The target is a bacterial DinB-like domain-containing protein: MSEAERLIDQFQRAHDGDPWHGSPITAILKGVTARQAAKPPPNGAHSIWELVLHATGWRNEVARRATGAPAQDPEQGDWPEVGDPTPERWKAALAALDASHARLVDVVRGMPDAKLLQPTNDPRNRELGTGVSYYELLHGIVQHDAYHAGQIAILKRVMGL

The starting design is a 92-residue minibinder: SEEEKKRKILREFYEKFKELVKEAMEKGYSKEEMKEKVRELAKKQEEIAEKELKSEKIKKKALEVLEYLKKQFLKAIENDHLNPDKPFFPFG

The site centres on the target's stretch from Asp122 to Gly131, which mixes charged side chains with the nonpolar Pro123 and Leu128, and extends to Trp58 and Asp73. The binder meets it with helix 1, helix 3 and a terminal loop. Substitutions are always in the binder, and residues numbered above 92 always belong to the target. All structures and binding effects here are computed, not measured. Each mutant is compared with the baseline, the best design so far.

Q: What happens with tyrosine in place of Lys61 and tryptophan in place of Tyr68, both in helix 3, plus aspartate in place of the loop's Phe88?

A: This mutant is expected to be a far stronger binder and becomes the baseline. Lys61 sat near the like-charged Arg126, whereas tyrosine hydrogen-bonds to Glu127 and rests against it. Trp68 gives up tyrosine's contacts with Arg124, keeps those with Asp122 and Pro123, and spreads its larger ring onto the target's Ala71 and Gln72. Asp88 turns packing against Arg124 into a salt bridge. Better charge matching and broader packing probably help, though no substitution can be credited alone.

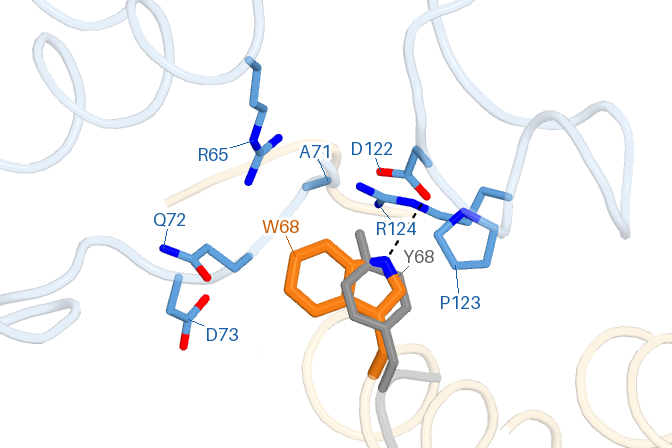
Tryptophan (orange) in place of Tyr68 (gray), with target residues in blue, including Ala71, Gln72, Asp122 and Pro123. Throughout, dashed lines are the polar contacts of just the one model drawn; the text follows the consensus of the predictions, so the two can differ.

Q: How about asparagine in place of Arg11 in helix 1, with aspartate in place of Phe89 in the loop?

A: The pair is expected to reduce affinity sharply. Position 11 still touches Leu128 and bonds to the Glu127 backbone, and position 89 keeps its backbone hydrogen bond to Arg124, so these contacts explain little. Elsewhere, Trp68 loses its bond to Asp122.

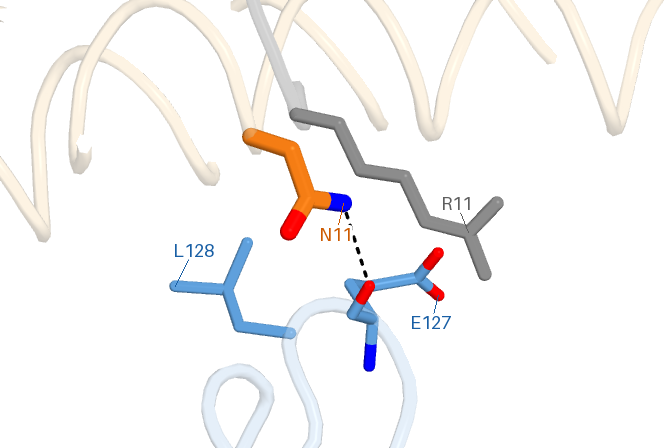
Asparagine in place of Arg11, beside the target's Glu127 and Leu128.

Q: What of aspartate in place of Arg7 in helix 1 and valine in place of Tyr61?

A: A much weaker binder is expected, with no reliably modelled complex. Both original residues engaged Glu127, Arg7 through a salt bridge. Aspartate would face that carboxylate with a like charge, and valine's side chain cannot hydrogen-bond, which may account for the loss.

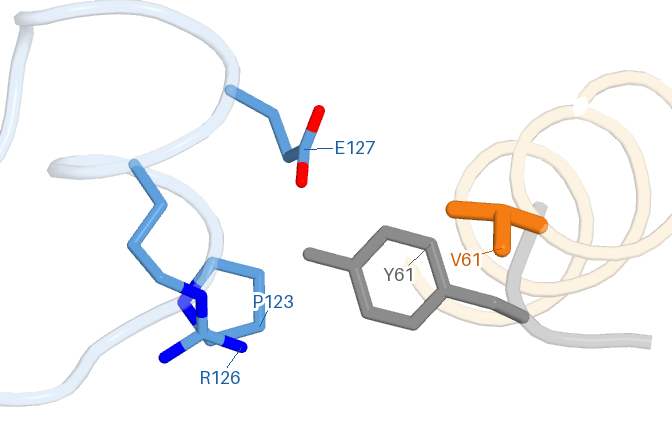
Valine in place of Tyr61, near the target's Pro123, Arg126 and Glu127.

Q: And histidine in place of Arg11, with tryptophan in place of the terminal Gly92?

A: These are expected to reduce affinity. His11 only grazes Leu128 and lacks arginine's bond to the Glu127 backbone. Gly92 merely brushed the target's Trp58; tryptophan makes a backbone hydrogen bond to the target's Arg65, but neighbouring Phe91 leaves Trp58. A bulky terminus may displace the loop.

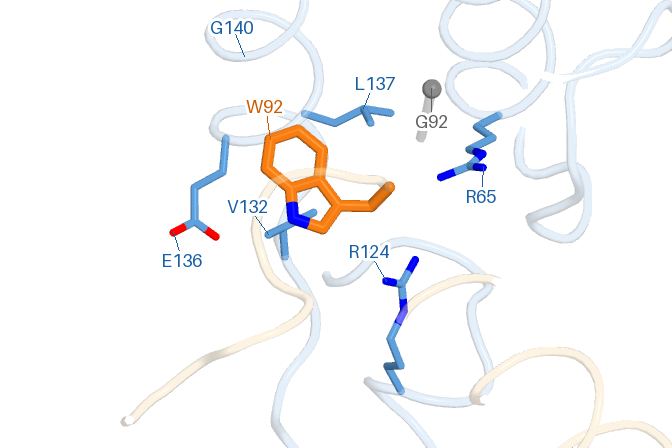
Tryptophan in place of Gly92, the old binder overlaid on the new pose, near the target's Arg65, Val132 and Leu137.

Q: Suppose the loop takes valine in place of Pro90 and leucine in place of Phe91?

A: The mutant is expected to be a weaker binder. Position 90 trades a faint touch on Arg124 for one on Val132. Phe91 lay against the target's Trp58, Leu137, Gly140, Ile141 and His144. Leucine adds a backbone bond to the target's Arg65 but loses Leu137 and Gly140, suggesting that it underfills this largely nonpolar pocket.

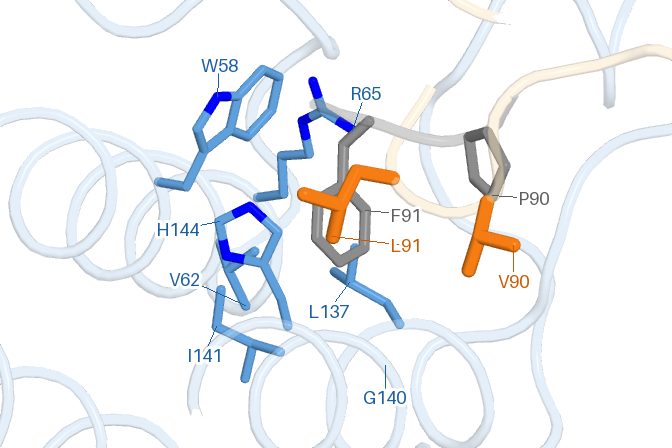
Leucine in place of Phe91 and valine in place of Pro90, by the target's Trp58, Leu137, Ile141 and His144.

Q: What follows from methionine in place of Leu10 in helix 1, phenylalanine in place of Gln72 in helix 3, and leucine in place of Asp88?

A: Together they are expected to reduce affinity greatly, and the binder's placement becomes uncertain. Leu10 rested on Glu127, while the binder's Gln72 and Asp88 both met Arg124. Making those two partners nonpolar may leave the arginine's charge poorly compensated.

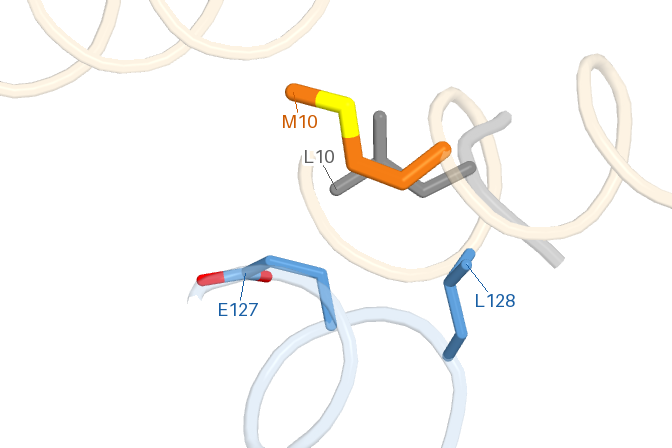
Methionine in place of Leu10, beside the target's Glu127 and Leu128.

Q: How does the design fare with glutamate in place of Arg11 and glutamine in place of Gly92?

A: Expect a far weaker binder. Glu11 still lies against Leu128, but loses the backbone bond to Glu127 and brings negative charge toward that acidic residue. Gln92 only skims the target's His54, His144, His148 and nearby aromatics, while Phe91 slips off Gly140.

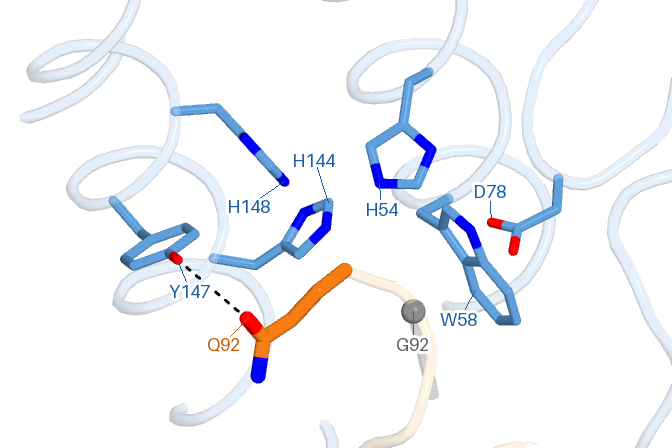
Glutamine in place of Gly92, near the target's His54, His144, Tyr147 and His148.

Q: What about valine in place of Leu10, along with alanine in place of Lys71 and phenylalanine in place of Lys75 in helix 3?

A: This combination is expected to reduce affinity severely, and yields no trustworthy pose. Both lysines formed salt bridges with the target's Asp73, and neither replacement offers it a polar partner. Valine also has less reach toward Glu127 than leucine. Either change could contribute.

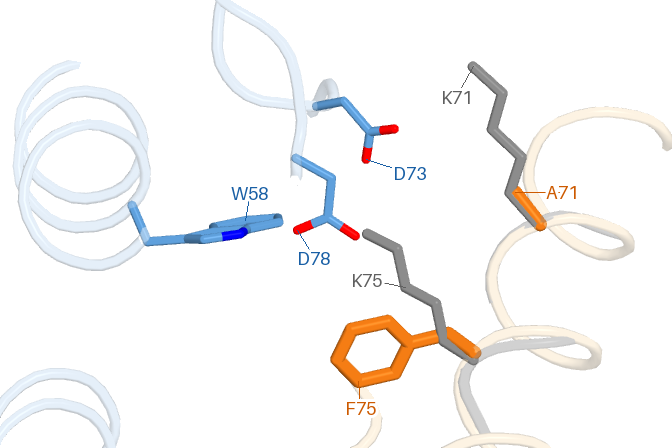
Phenylalanine in place of Lys75 and alanine in place of Lys71, overlaid on the baseline's pose, near the target's Trp58, Asp73 and Asp78.

Q: Now take phenylalanine in place of Leu10, arginine in place of Lys71 and serine in place of Gln72. What results?

A: The mutant is expected to be a much weaker binder. Phe10 rests on Glu127 as leucine did, but Arg71 hardly reaches the target's Asp73, despite keeping the charge, and the short Ser72 scarcely meets Arg124. The binder shifts, and Trp68 loses its bond to Asp122. The weakened grip of helix 3 is a plausible cause.

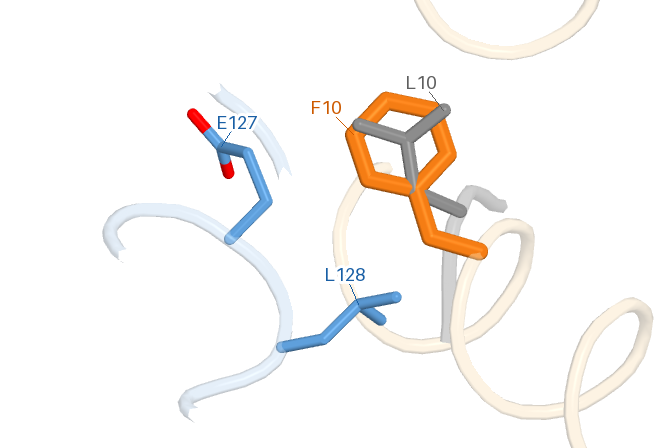
Phenylalanine in place of Leu10, beside the target's Glu127 and Leu128.

Q: What if phenylalanine in place of Leu10 comes with methionine in place of Leu69, in helix 3, and histidine in place of Phe89?

A: The set is expected to reduce affinity substantially. Phe10 covers both Glu127 and Leu128, but the binder's Arg11 and Tyr14 lose Leu128. Met69 keeps leucine's contact with Leu128 and drops the one with Arg124, while His89 preserves the backbone bond to Arg124. The contacts single out no one cause.

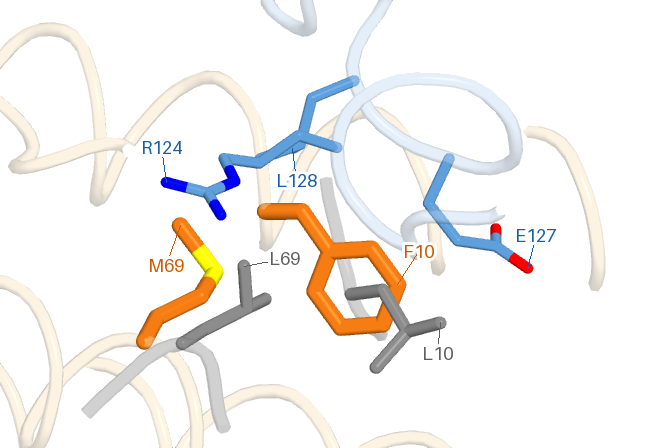
Phenylalanine in place of Leu10 and methionine in place of Leu69, near the target's Arg124, Glu127 and Leu128.

Q: What do phenylalanine in place of Asp88 and valine in place of Gly92 do?

A: They are expected to make a far weaker binder. The salt bridge to Arg124 reverts to simple packing, and Trp68 loses its bond to Asp122. Val92 gains contact with His144, apparently too little to compensate.

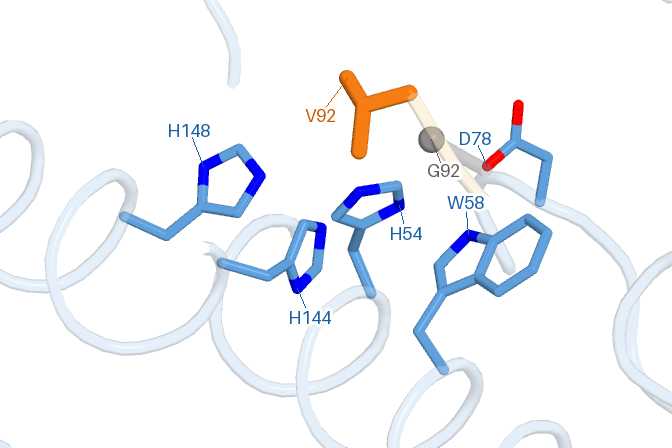
Valine in place of Gly92, near the target's His54, Trp58, His144 and His148.

Q: How about methionine in place of Tyr61 and asparagine in place of Asp88?

A: A large reduction in affinity is expected. Methionine lacks tyrosine's hydroxyl and makes only glancing contact with Glu127. Asparagine resembles aspartate in shape, yet its salt bridge gives way to a faint touch on Arg124, hinting that charge matters at position 88.

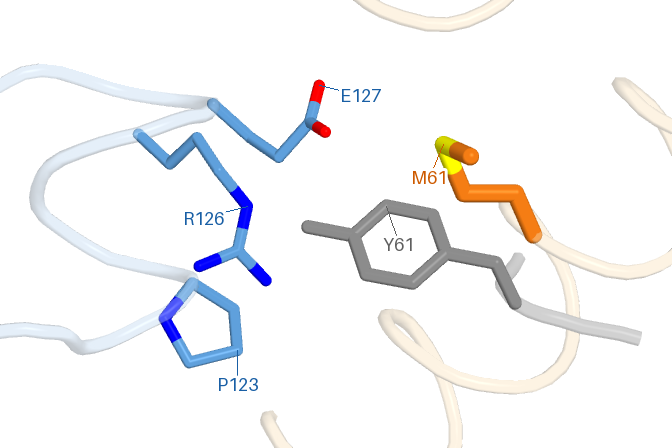
Methionine in place of Tyr61, near the target's Pro123, Arg126 and Glu127.

Q: And phenylalanine in place of Asp88, paired with arginine in place of Gly92?

A: This mutant is expected to be a weaker binder. Phe88 abandons Arg124 and just brushes Thr130, while Arg92 lies against the target's Trp58. That packing may explain why the predicted loss is smaller than with valine at 92 in the otherwise identical mutant.

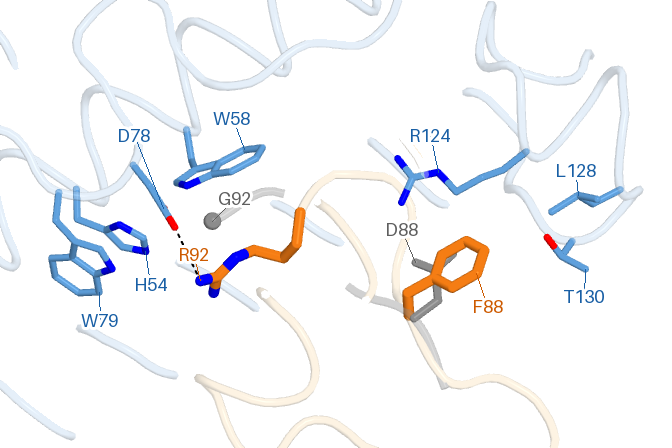
Arginine in place of Gly92 and phenylalanine in place of Asp88, the old binder overlaid on the new pose, near the target's Trp58, Arg124 and Thr130.

Q: What comes of lysine in place of Tyr61, phenylalanine in place of Asp88 and phenylalanine in place of Gly92?

A: These are expected to reduce affinity heavily, with no dependable binding geometry. Positions 61 and 88 return to their starting residues, presumably restoring repulsion near Arg126 and removing the salt bridge to Arg124. The terminal ring may add crowding.

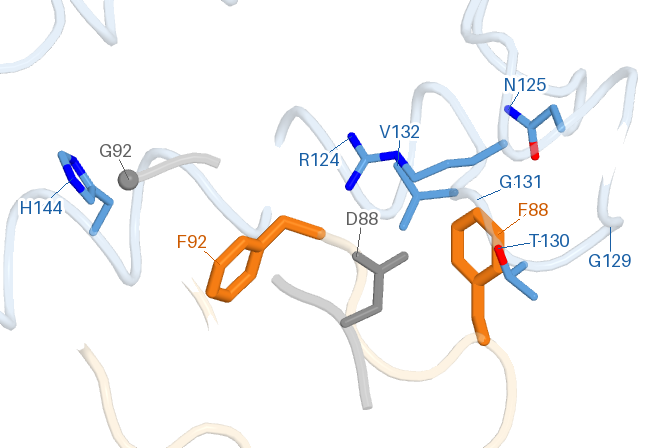
Phenylalanine in place of both Gly92 and Asp88, overlaid on the baseline's pose, near the target's Arg124, Thr130 and His144.

Q: Consider phenylalanine in place of Leu10 with glutamine in place of Lys75. What happens?

A: The pair is expected to enhance affinity, and this mutant becomes the baseline. Phe10 extends leucine's packing from Glu127 onto Leu128. Gln75 exchanges the salt bridge with the target's Asp73 for a hydrogen bond and also contacts the target's Asp78. Nearby, the binder's Asn79 gains hydrogen bonds to the target's Asp78 and Trp79. Phe10 also appeared in two unfavorable mutants, so its value may depend on its companions, or the gain may come from Gln75.

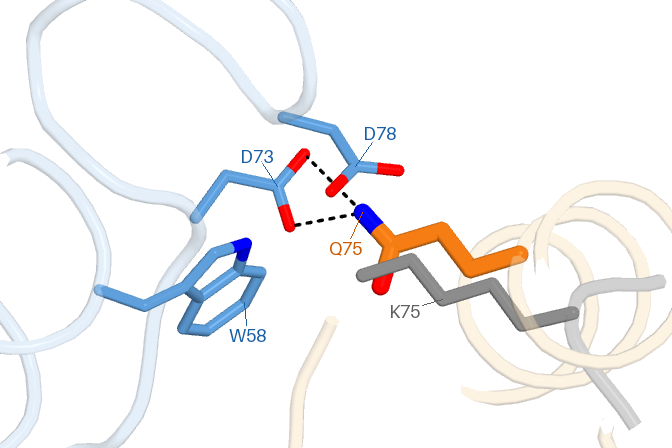
Glutamine in place of Lys75, near the target's Trp58, Asp73 and Asp78.

Q: What about glutamine in place of Tyr61 and methionine in place of Phe91?

A: The expectation is a much weaker binder, whose position cannot be modelled with confidence. In this baseline, Tyr61 hydrogen-bonds to both Arg126 and Glu127, and Phe91 fills the pocket by the target's Trp58 and Val62. Flexible side chains probably substitute poorly for these rigid rings.

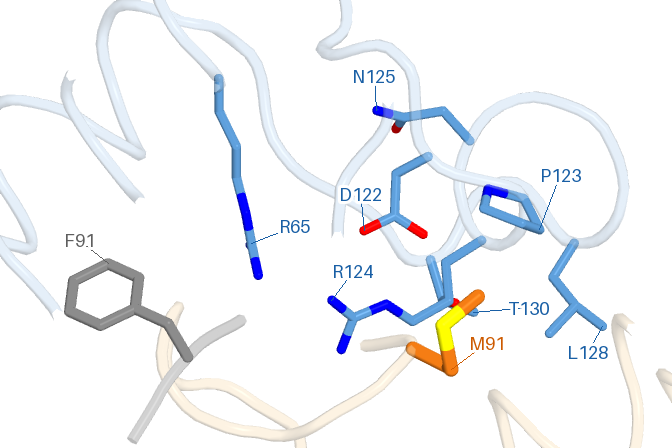
Methionine in place of Phe91, overlaid on the baseline's pose, with the target's Arg65, Asp122, Arg124 and Thr130.

Q: And isoleucine in place of Tyr14 in helix 1, with methionine in place of Glu78 in helix 3?

A: They are expected to reduce affinity markedly, leaving the pose in doubt. Tyr14 rested on Thr130, which the shorter isoleucine might not reach. The binder's Glu78 only grazed the target's His46 and Trp79. Such modest contacts do not fully explain so large an effect.

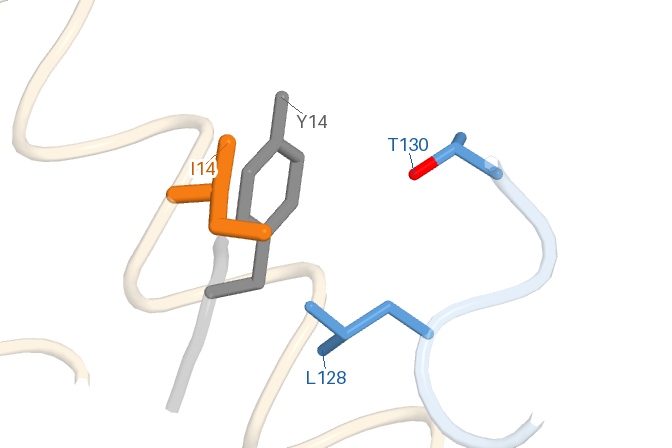
Isoleucine in place of Tyr14, near the target's Leu128 and Thr130.

The best design overall carries Phe10, Tyr61, Trp68, Gln75 and Asp88. It has a confidently modelled interface and is expected to be a far stronger binder than the start: SEEEKKRKIFREFYEKFKELVKEAMEKGYSKEEMKEKVRELAKKQEEIAEKELKSEKIKKYALEVLEWLKKQFLQAIENDHLNPDKPDFPFG

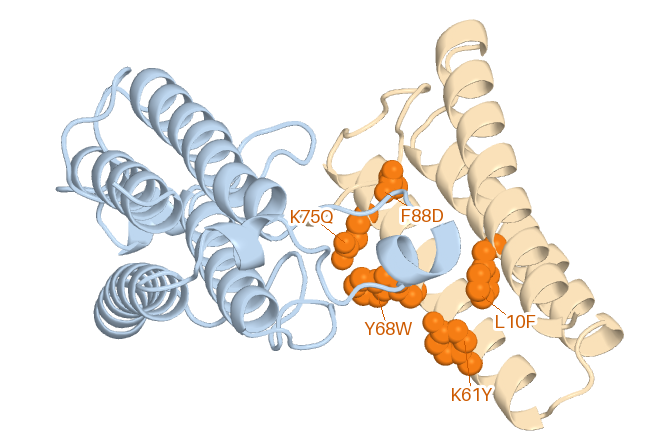
The final complex, with the target pale blue, the binder pale orange and the side chains that differ from the start as orange spheres.

Because substitutions always came in groups, preferences at single positions remain inferences. Around the target's Glu127 and Leu128, the predictions favor positive side chains at binder positions 6, 7 and 11, nonpolar packing from Phe10 and Leu69, and Tyr14 against nearby Thr130. Along helix 3, they favor a hydrogen-bonding ring at 61, tryptophan at 68 over Pro123, glutamine at 72 against Arg124, and polar residues at 75 and 79 facing the target's Asp73 and Asp78.

In the loop, they favor phenylalanine at 91 for the Trp58 pocket and glycine at 92, whose backbone ends up bonding to the target's His54 and His144. Aspartate is preferred at 88, although its salt bridge to Arg124 is not seen in the final model. The predictions argue against adding acids near Glu127, placing lysine beside Arg126, stripping the polar partners from the target's Asp73, removing the rings at 61 and 91, and enlarging the terminal residue.